Engineer: Which surface does this minibinder cover? The target is a galectin from Paramormyrops kingsleyae, possibly just one domain of it.

Target: GGLGPLVPVKGTLSVFVLRKRFTVDLCRGGDIAMHMKLHFDDDGGQSVVRNSMVSGEWGTVERELSCFPFARGDPFELKILCTDSEFKVTGNGDYLFEFKHRIQELDSINHLGIYNDATLTGVSMDTLP

Starting binder: MKKRYRYDKQKIYKQKDGTVVVANVYVDEDDPDDIRYELPRYDKKGNLIPPFLGPAEIKIVAQ

Analyst: It covers exposed strands and the hydrophobic side chains between them. The binder's third strand pairs with target L112 to N116, while its fourth runs between target F76 to C82 and T119 to L128. Every structure and binding effect here is computed, not measured.

Engineer: Take Y13F, F52L, A56P and K59D. Binder Y13 touches target G122 and V123, F52 sits among L26, C82, F87 and I109, A56 pairs with C82, and K59 meets E77, K79 and S124. Is this deleterious?

Analyst: Yes, severely, by prediction. No reliable pose emerges. Proline removes a backbone hydrogen-bond donor and aspartate could repel target E77, but neither is isolated.

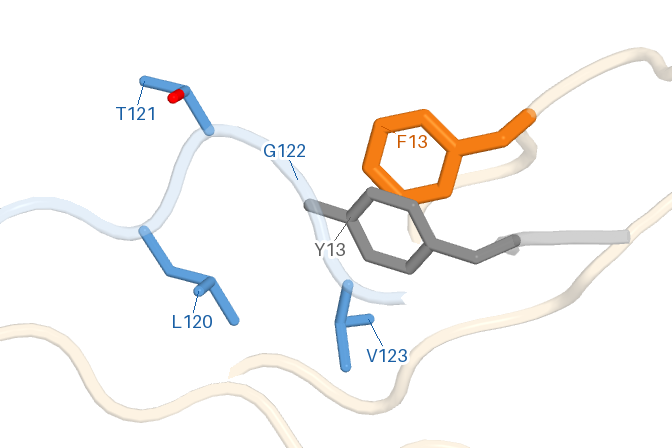
Binder Y13F overlaid on the earlier pose near target L120 to V123, with the old side chain gray, the new orange and the target blue. In every panel, a dashed line is a polar contact in that particular model; some don't hold up in repeat predictions, and the text doesn't count them.

Engineer: Next are Q15A, E38R, L39F and I60L. Q15 hydrogen-bonds to target M125's backbone and E38 to H111; L39 touches L112, I114 and V123, and I60 touches V24 and I114. Is this a better binder?

Analyst: It is predicted to be far poorer, with no dependable placement. Lost hydrogen bonds or reshaped hydrophobic contacts could be responsible.

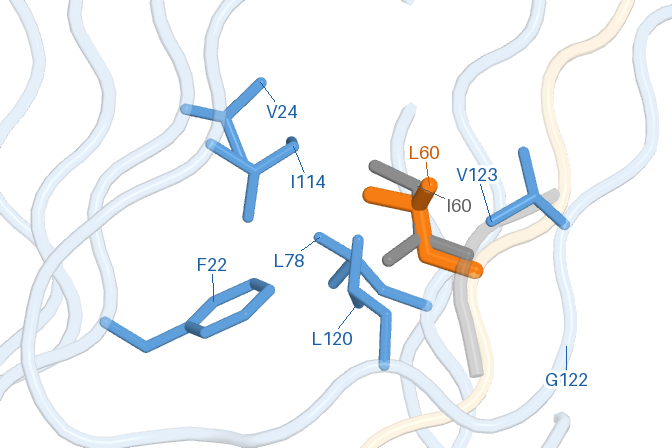
Binder I60L near target V24, L78 and I114.

Engineer: Consider Q15W and P50H. Q15 also lies against target S124, while P50 grazes D107, I109 and N110. Up, down or flat?

Analyst: Predicted binding goes far down, and the pose is uncertain. Tryptophan may not reproduce glutamine's hydrogen bond, though histidine could contribute too.

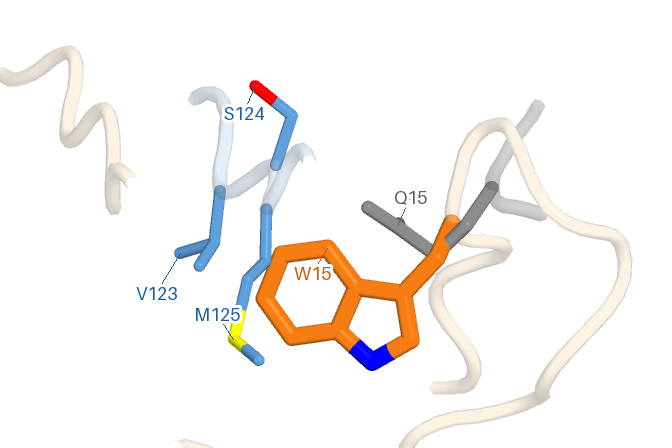
Binder Q15W near target V123, S124 and M125.

Engineer: V21 rests against target V123 and M125, and E38 bonds to H111. How would V21D with E38K change the interaction?

Analyst: It is expected to weaken greatly, leaving no convincing complex. Both a charge on a hydrophobic patch and a charge reversal beside target H111 are plausible causes.

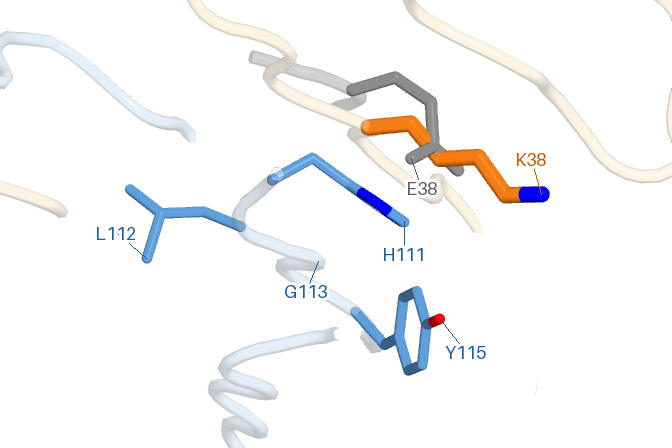
Binder E38K near target H111 and Y115.

Engineer: I35 pairs with target N116. Y37 touches I114, T119 and L120, and hydrogen-bonds to L120's backbone. Do I35V and Y37L make the binder stickier?

Analyst: No, much less sticky in the prediction, with no settled pose. I suspect the lost tyrosine ring and hydroxyl, but the mutations come together.

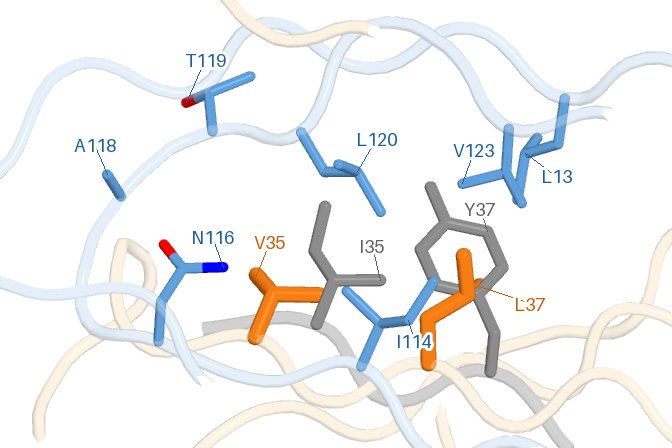
Binder Y37L and I35V near target I114, N116 and L120.

Engineer: Does Q15R alone, replacing the glutamine beside target S124 and M125, compromise recognition?

Analyst: Yes, predicted recognition suffers badly, and the binder cannot be placed reliably. Glutamine's compact, neutral amide probably suits that backbone better than a long, charged side chain.

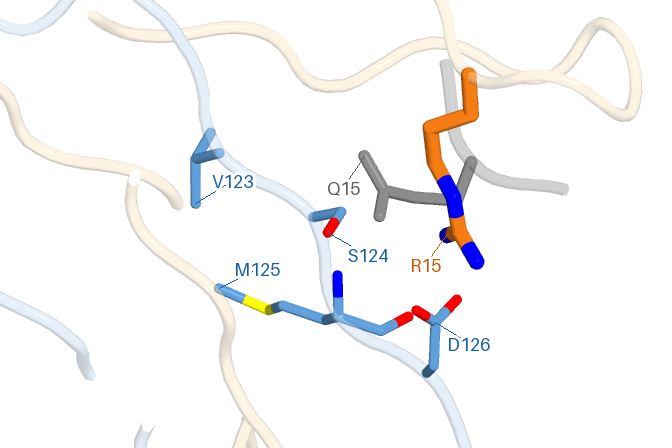
Binder Q15R overlaid on the earlier pose near target S124, M125 and D126.

Engineer: Now Q15R comes with R36Y, E57I and V61D. R36 touches target Y115, E57 forms a salt bridge with K79, and V61 pairs with T121 and G122. Is that deleterious?

Analyst: Yes, plainly, in the prediction. R15 forms a salt bridge with target D126 and Y36 adds G113, but I57 loses the K79 bridge and D61 approaches the like-charged E77. Those costs may outweigh the gains. The loss is smaller than with Q15R alone, so context matters.

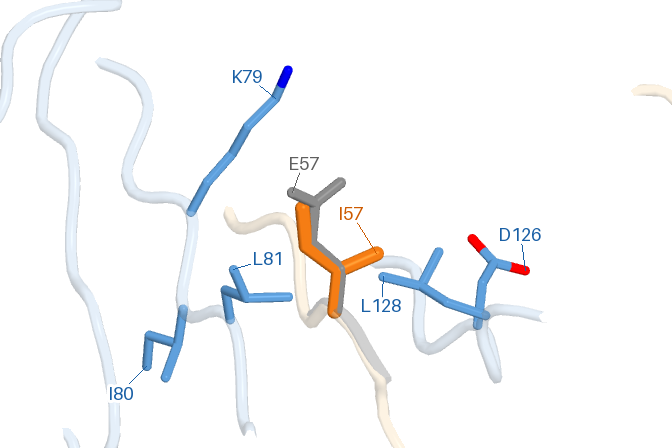
Binder E57I near target K79, D126 and L128.

Engineer: Y13F, F52L and A56P return with I60E. Y13 meets target V123, F52 the L26 patch, A56 C82, and I60 V24 and I114. A better binder?

Analyst: A far poorer one, as modelled, without a trustworthy pose. Burying glutamate is probably costly, although the other three mutations also appear in the first variant.

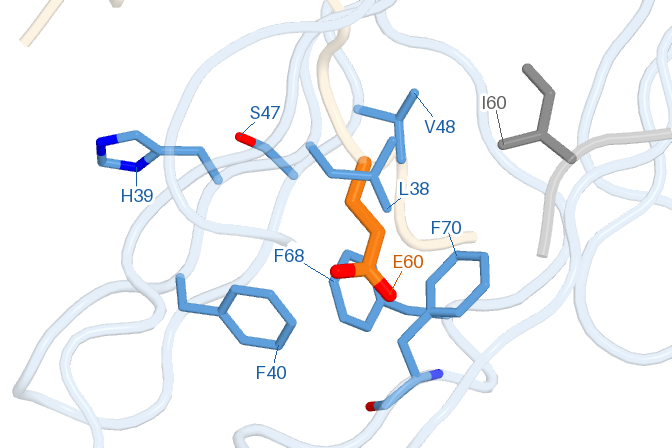
Binder I60E overlaid on the earlier pose, with target L38, F40 and F70.

Engineer: Take E38F, L39W, A56M and E57A, where the old residues meet target H111, L112, C82 and K79 respectively. Up, down or flat?

Analyst: Sharply down, by prediction, with the placement unresolved. Added bulk might crowd the paired strands, and both glutamates' polar interactions become impossible.

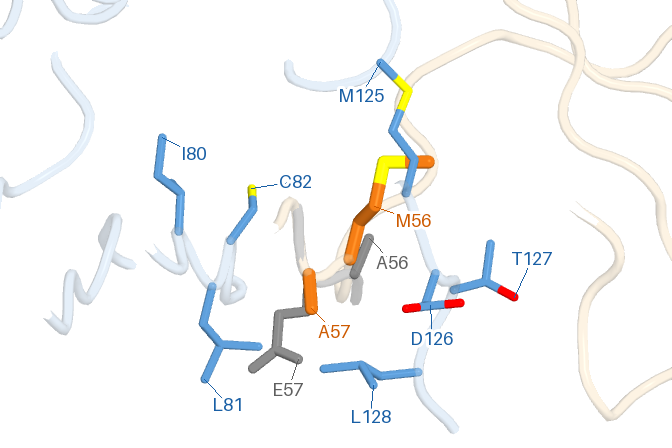
Binder E57A and A56M near target C82, D126 and L128.

Engineer: E57 bridges to target K79, while I58 pairs with I80 and touches M125. How would E57N with I58L change things?

Analyst: The predicted interaction weakens. L58 adds side-chain contact with target I80 and L112, but N57 loses the salt bridge, and binder R41 loses its hydrogen bond to M125. The extra packing apparently fails to compensate.

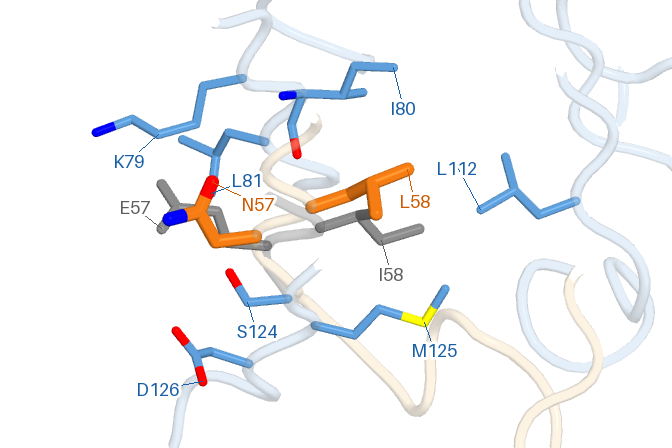
Binder E57N and I58L near target K79, I80 and L112.

Engineer: L53 only brushes target T127, and P55 pairs with L128. Do L53R and P55I make the binder stickier?

Analyst: Yes, it is predicted to be stickier, and this becomes the working design. R53 forms a salt bridge with target D107, touches L106 and pairs with L128. I55 meets K79 and pairs with D126, previously binder E57's partner, so the fourth strand has slid by two residues. The new bridge and a more strand-friendly residue at 55 may both help.

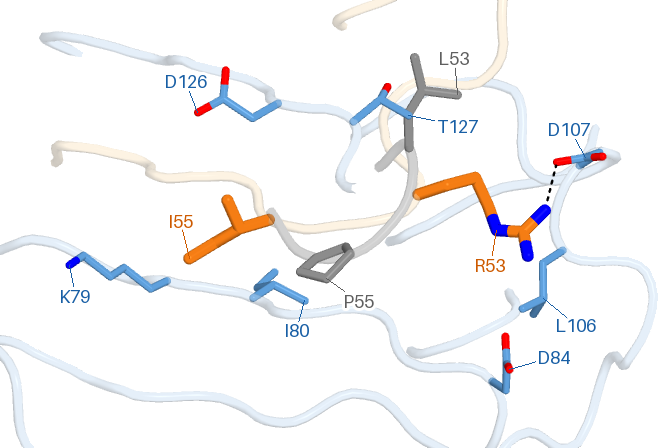
Binder P55I and L53R, with the old binder overlaid, near target K79, D107 and D126.

Engineer: In that register, K59 pairs with target T121 and G122. Does K59E compromise recognition?

Analyst: Yes, heavily, in the prediction. E59 sits near target E77 and pairs with S124, as position 59 did originally. The slipped register may matter more than the charge itself.

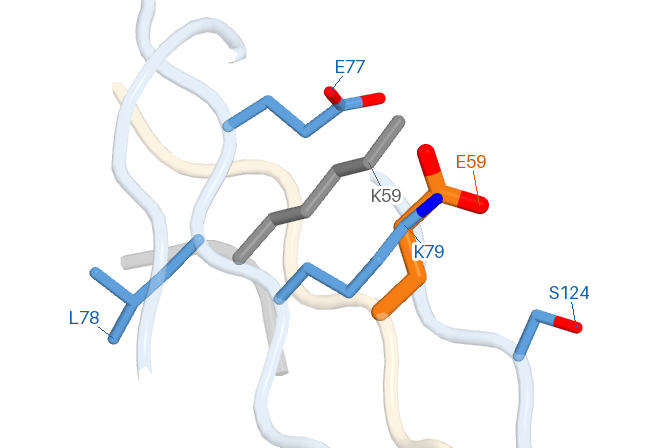
Binder K59E, with the old binder overlaid, near target E77, K79 and S124.

Engineer: E57 still bridges to target K79 and now pairs with S124, while I58 touches L78 and L112. Are E57L and I58H deleterious?

Analyst: Yes, the predicted loss is large. L57 turns toward target L78 and I114, and H58 hydrogen-bonds to E77. The strand pairs differently, perhaps because polar histidine is a poor substitute in isoleucine's hydrophobic site.

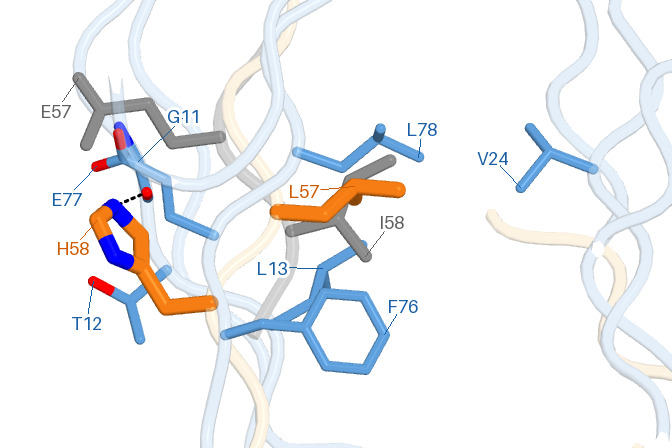
Binder I58H and E57L near target F76, E77 and L78.

Engineer: Next are Y13M, G54M, I55R and E57L. Y13 touches target L120, G122 and V123, G54 pairs with C82, and I55 and E57 both meet K79. Does this bind better?

Analyst: No, far worse, as computed. M13 loses target L120, and M54 gives up the C82 pairing. R55 pairs with L128 and L57 with D126, suggesting that a return to the starting register is part of the cost.

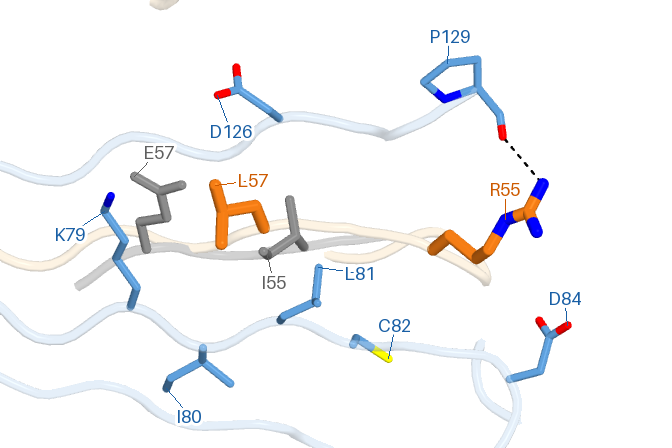
Binder E57L and I55R, with the old binder overlaid, near target L81, D126 and P129.

Engineer: Consider Y13F, A56P, K59D and V61L. Y13 lies against target L120 to V123, while A56 pairs with I80, K59 with T121 and G122, and V61 with T119. Up, down or flat?

Analyst: Far down, by prediction, in a different pose. F13 keeps its neighbors and adds target T121, but P56, D59 and L61 hold no stable contact. Proline interrupting the strand is a likely, unisolated cause.

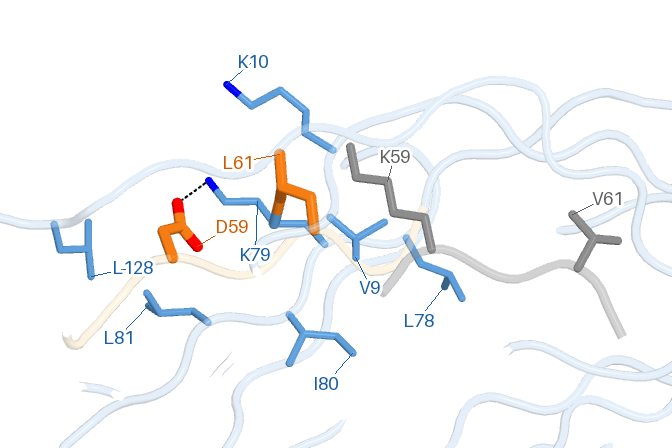
Binder V61L and K59D, with the old binder overlaid, near target L78, K79 and I80.

Engineer: P51 sits in a loop against target I109, N110 and M125. How would P51V change the interaction?

Analyst: It is predicted to strengthen it, and the working design gains V51. Valine forms a backbone hydrogen bond with target I109 and adds contact with H111. Its backbone NH, which proline lacks, probably explains the gain, even though binder R41 loses its M125 bond.

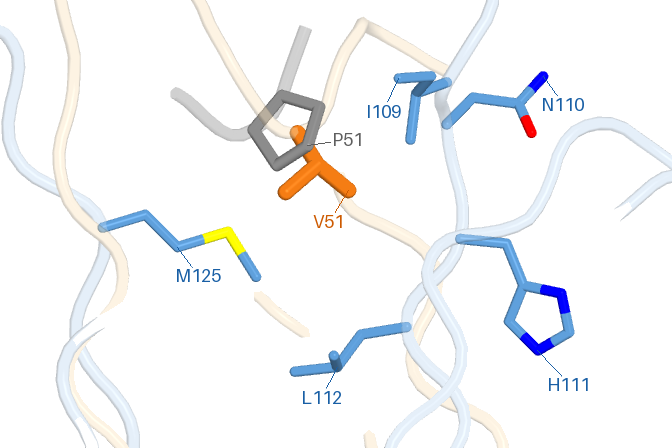
Binder P51V near target I109, H111 and M125.

Engineer: Now P40E, F52L, K59E and A62L. P40 skims target N110 and H111, F52 touches L26, I80, C82 and F87, K59 here lies against E77, and A62 meets F22. Stickier?

Analyst: Yes, stickier in the prediction, and all four join the working design. E40 hydrogen-bonds to target H111, L52 keeps phenylalanine's partners, and L62 reaches F22, L38, F40, F70 and R72. E59 is still near E77, but pairs with T121 and G122, preserving the shifted register. The larger hydrophobic anchor at 62 may offset the repulsion, though no mutation can take sole credit.

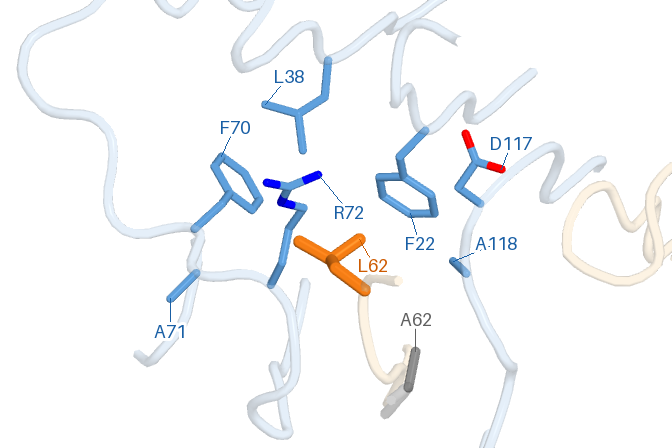
Binder A62L, with the old binder overlaid, near target F22, L38 and F70.

Engineer: K11 hardly reaches target L120, and L48 rests on N110. Do K11I and L48N compromise recognition?

Analyst: Yes, predicted recognition is plainly poorer. I11 has no lasting contact, and N48 trades packing for a hydrogen bond to target N110. An exposed bond may gain little against water, but the contacts do not settle the cause.

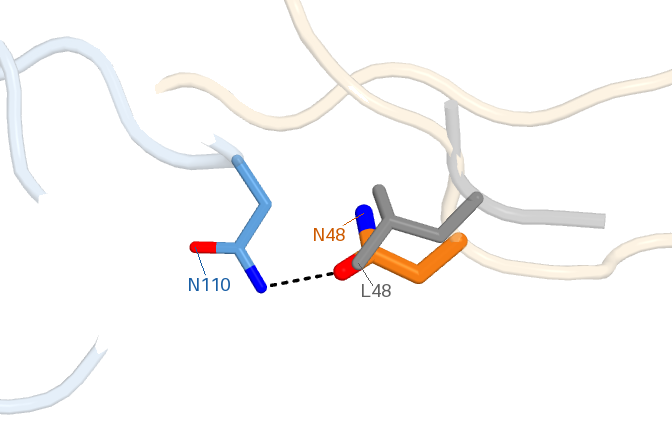
Binder L48N beside target N110.

Engineer: D33 now forms a salt bridge with target K20, and P50 touches D107. Are D33I and P50A deleterious?

Analyst: Yes, predicted binding falls. I33 touches target F16 instead, while A50 keeps D107. Losing the bridge, or proline's loop rigidity, could explain it.

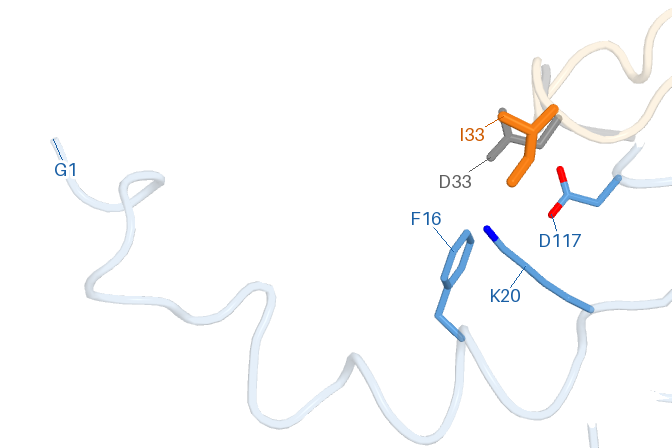
Binder D33I near target F16 and K20.

Engineer: Which design is best overall?

Analyst: The working design, carrying P40E, P51V, F52L, L53R, P55I, K59E and A62L. It is predicted to bind far better than the start, with a confidently modelled interface.

Final binder: MKKRYRYDKQKIYKQKDGTVVVANVYVDEDDPDDIRYELERYDKKGNLIPVLRGIAEIEIVLQ

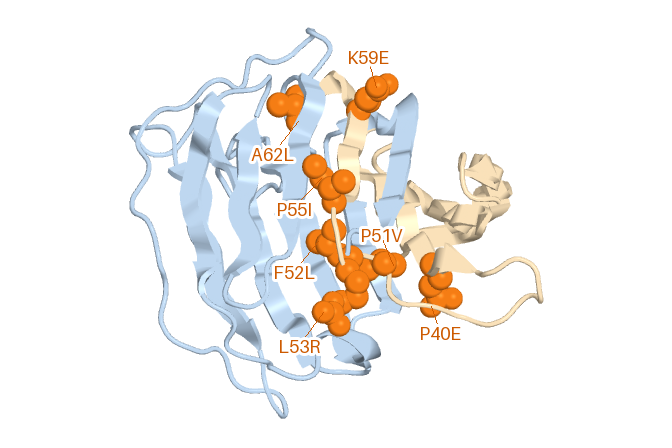
The final complex, with the target pale blue, the binder pale orange and the changed side chains as orange spheres.

Engineer: What does this target want from a binder?

Analyst: The predictions favor continuous backbone pairing, along binder I35, Y37 and L39, and along the fourth strand in its shifted register. They favor a non-proline residue such as valine at 51, and hydrophobic side chains at 21, 39, 52, 55, 58, 60 and 62, with L62 reaching the cluster around target F22.

Around that core, they favor binder Q15 and Y37 bonding to the target backbone, E38 and E40 at target H111, D33 at K20, and R53 at D107. Most of these preferences come from grouped mutations and remain inferences.

They disfavor proline within the paired strands, polar or charged residues at the hydrophobic sites, arginine at 15, and changes that disturb the shifted register. Glutamate at 59 is predicted to be costly alone yet appears in the best design, so it needs judging together with its neighbors.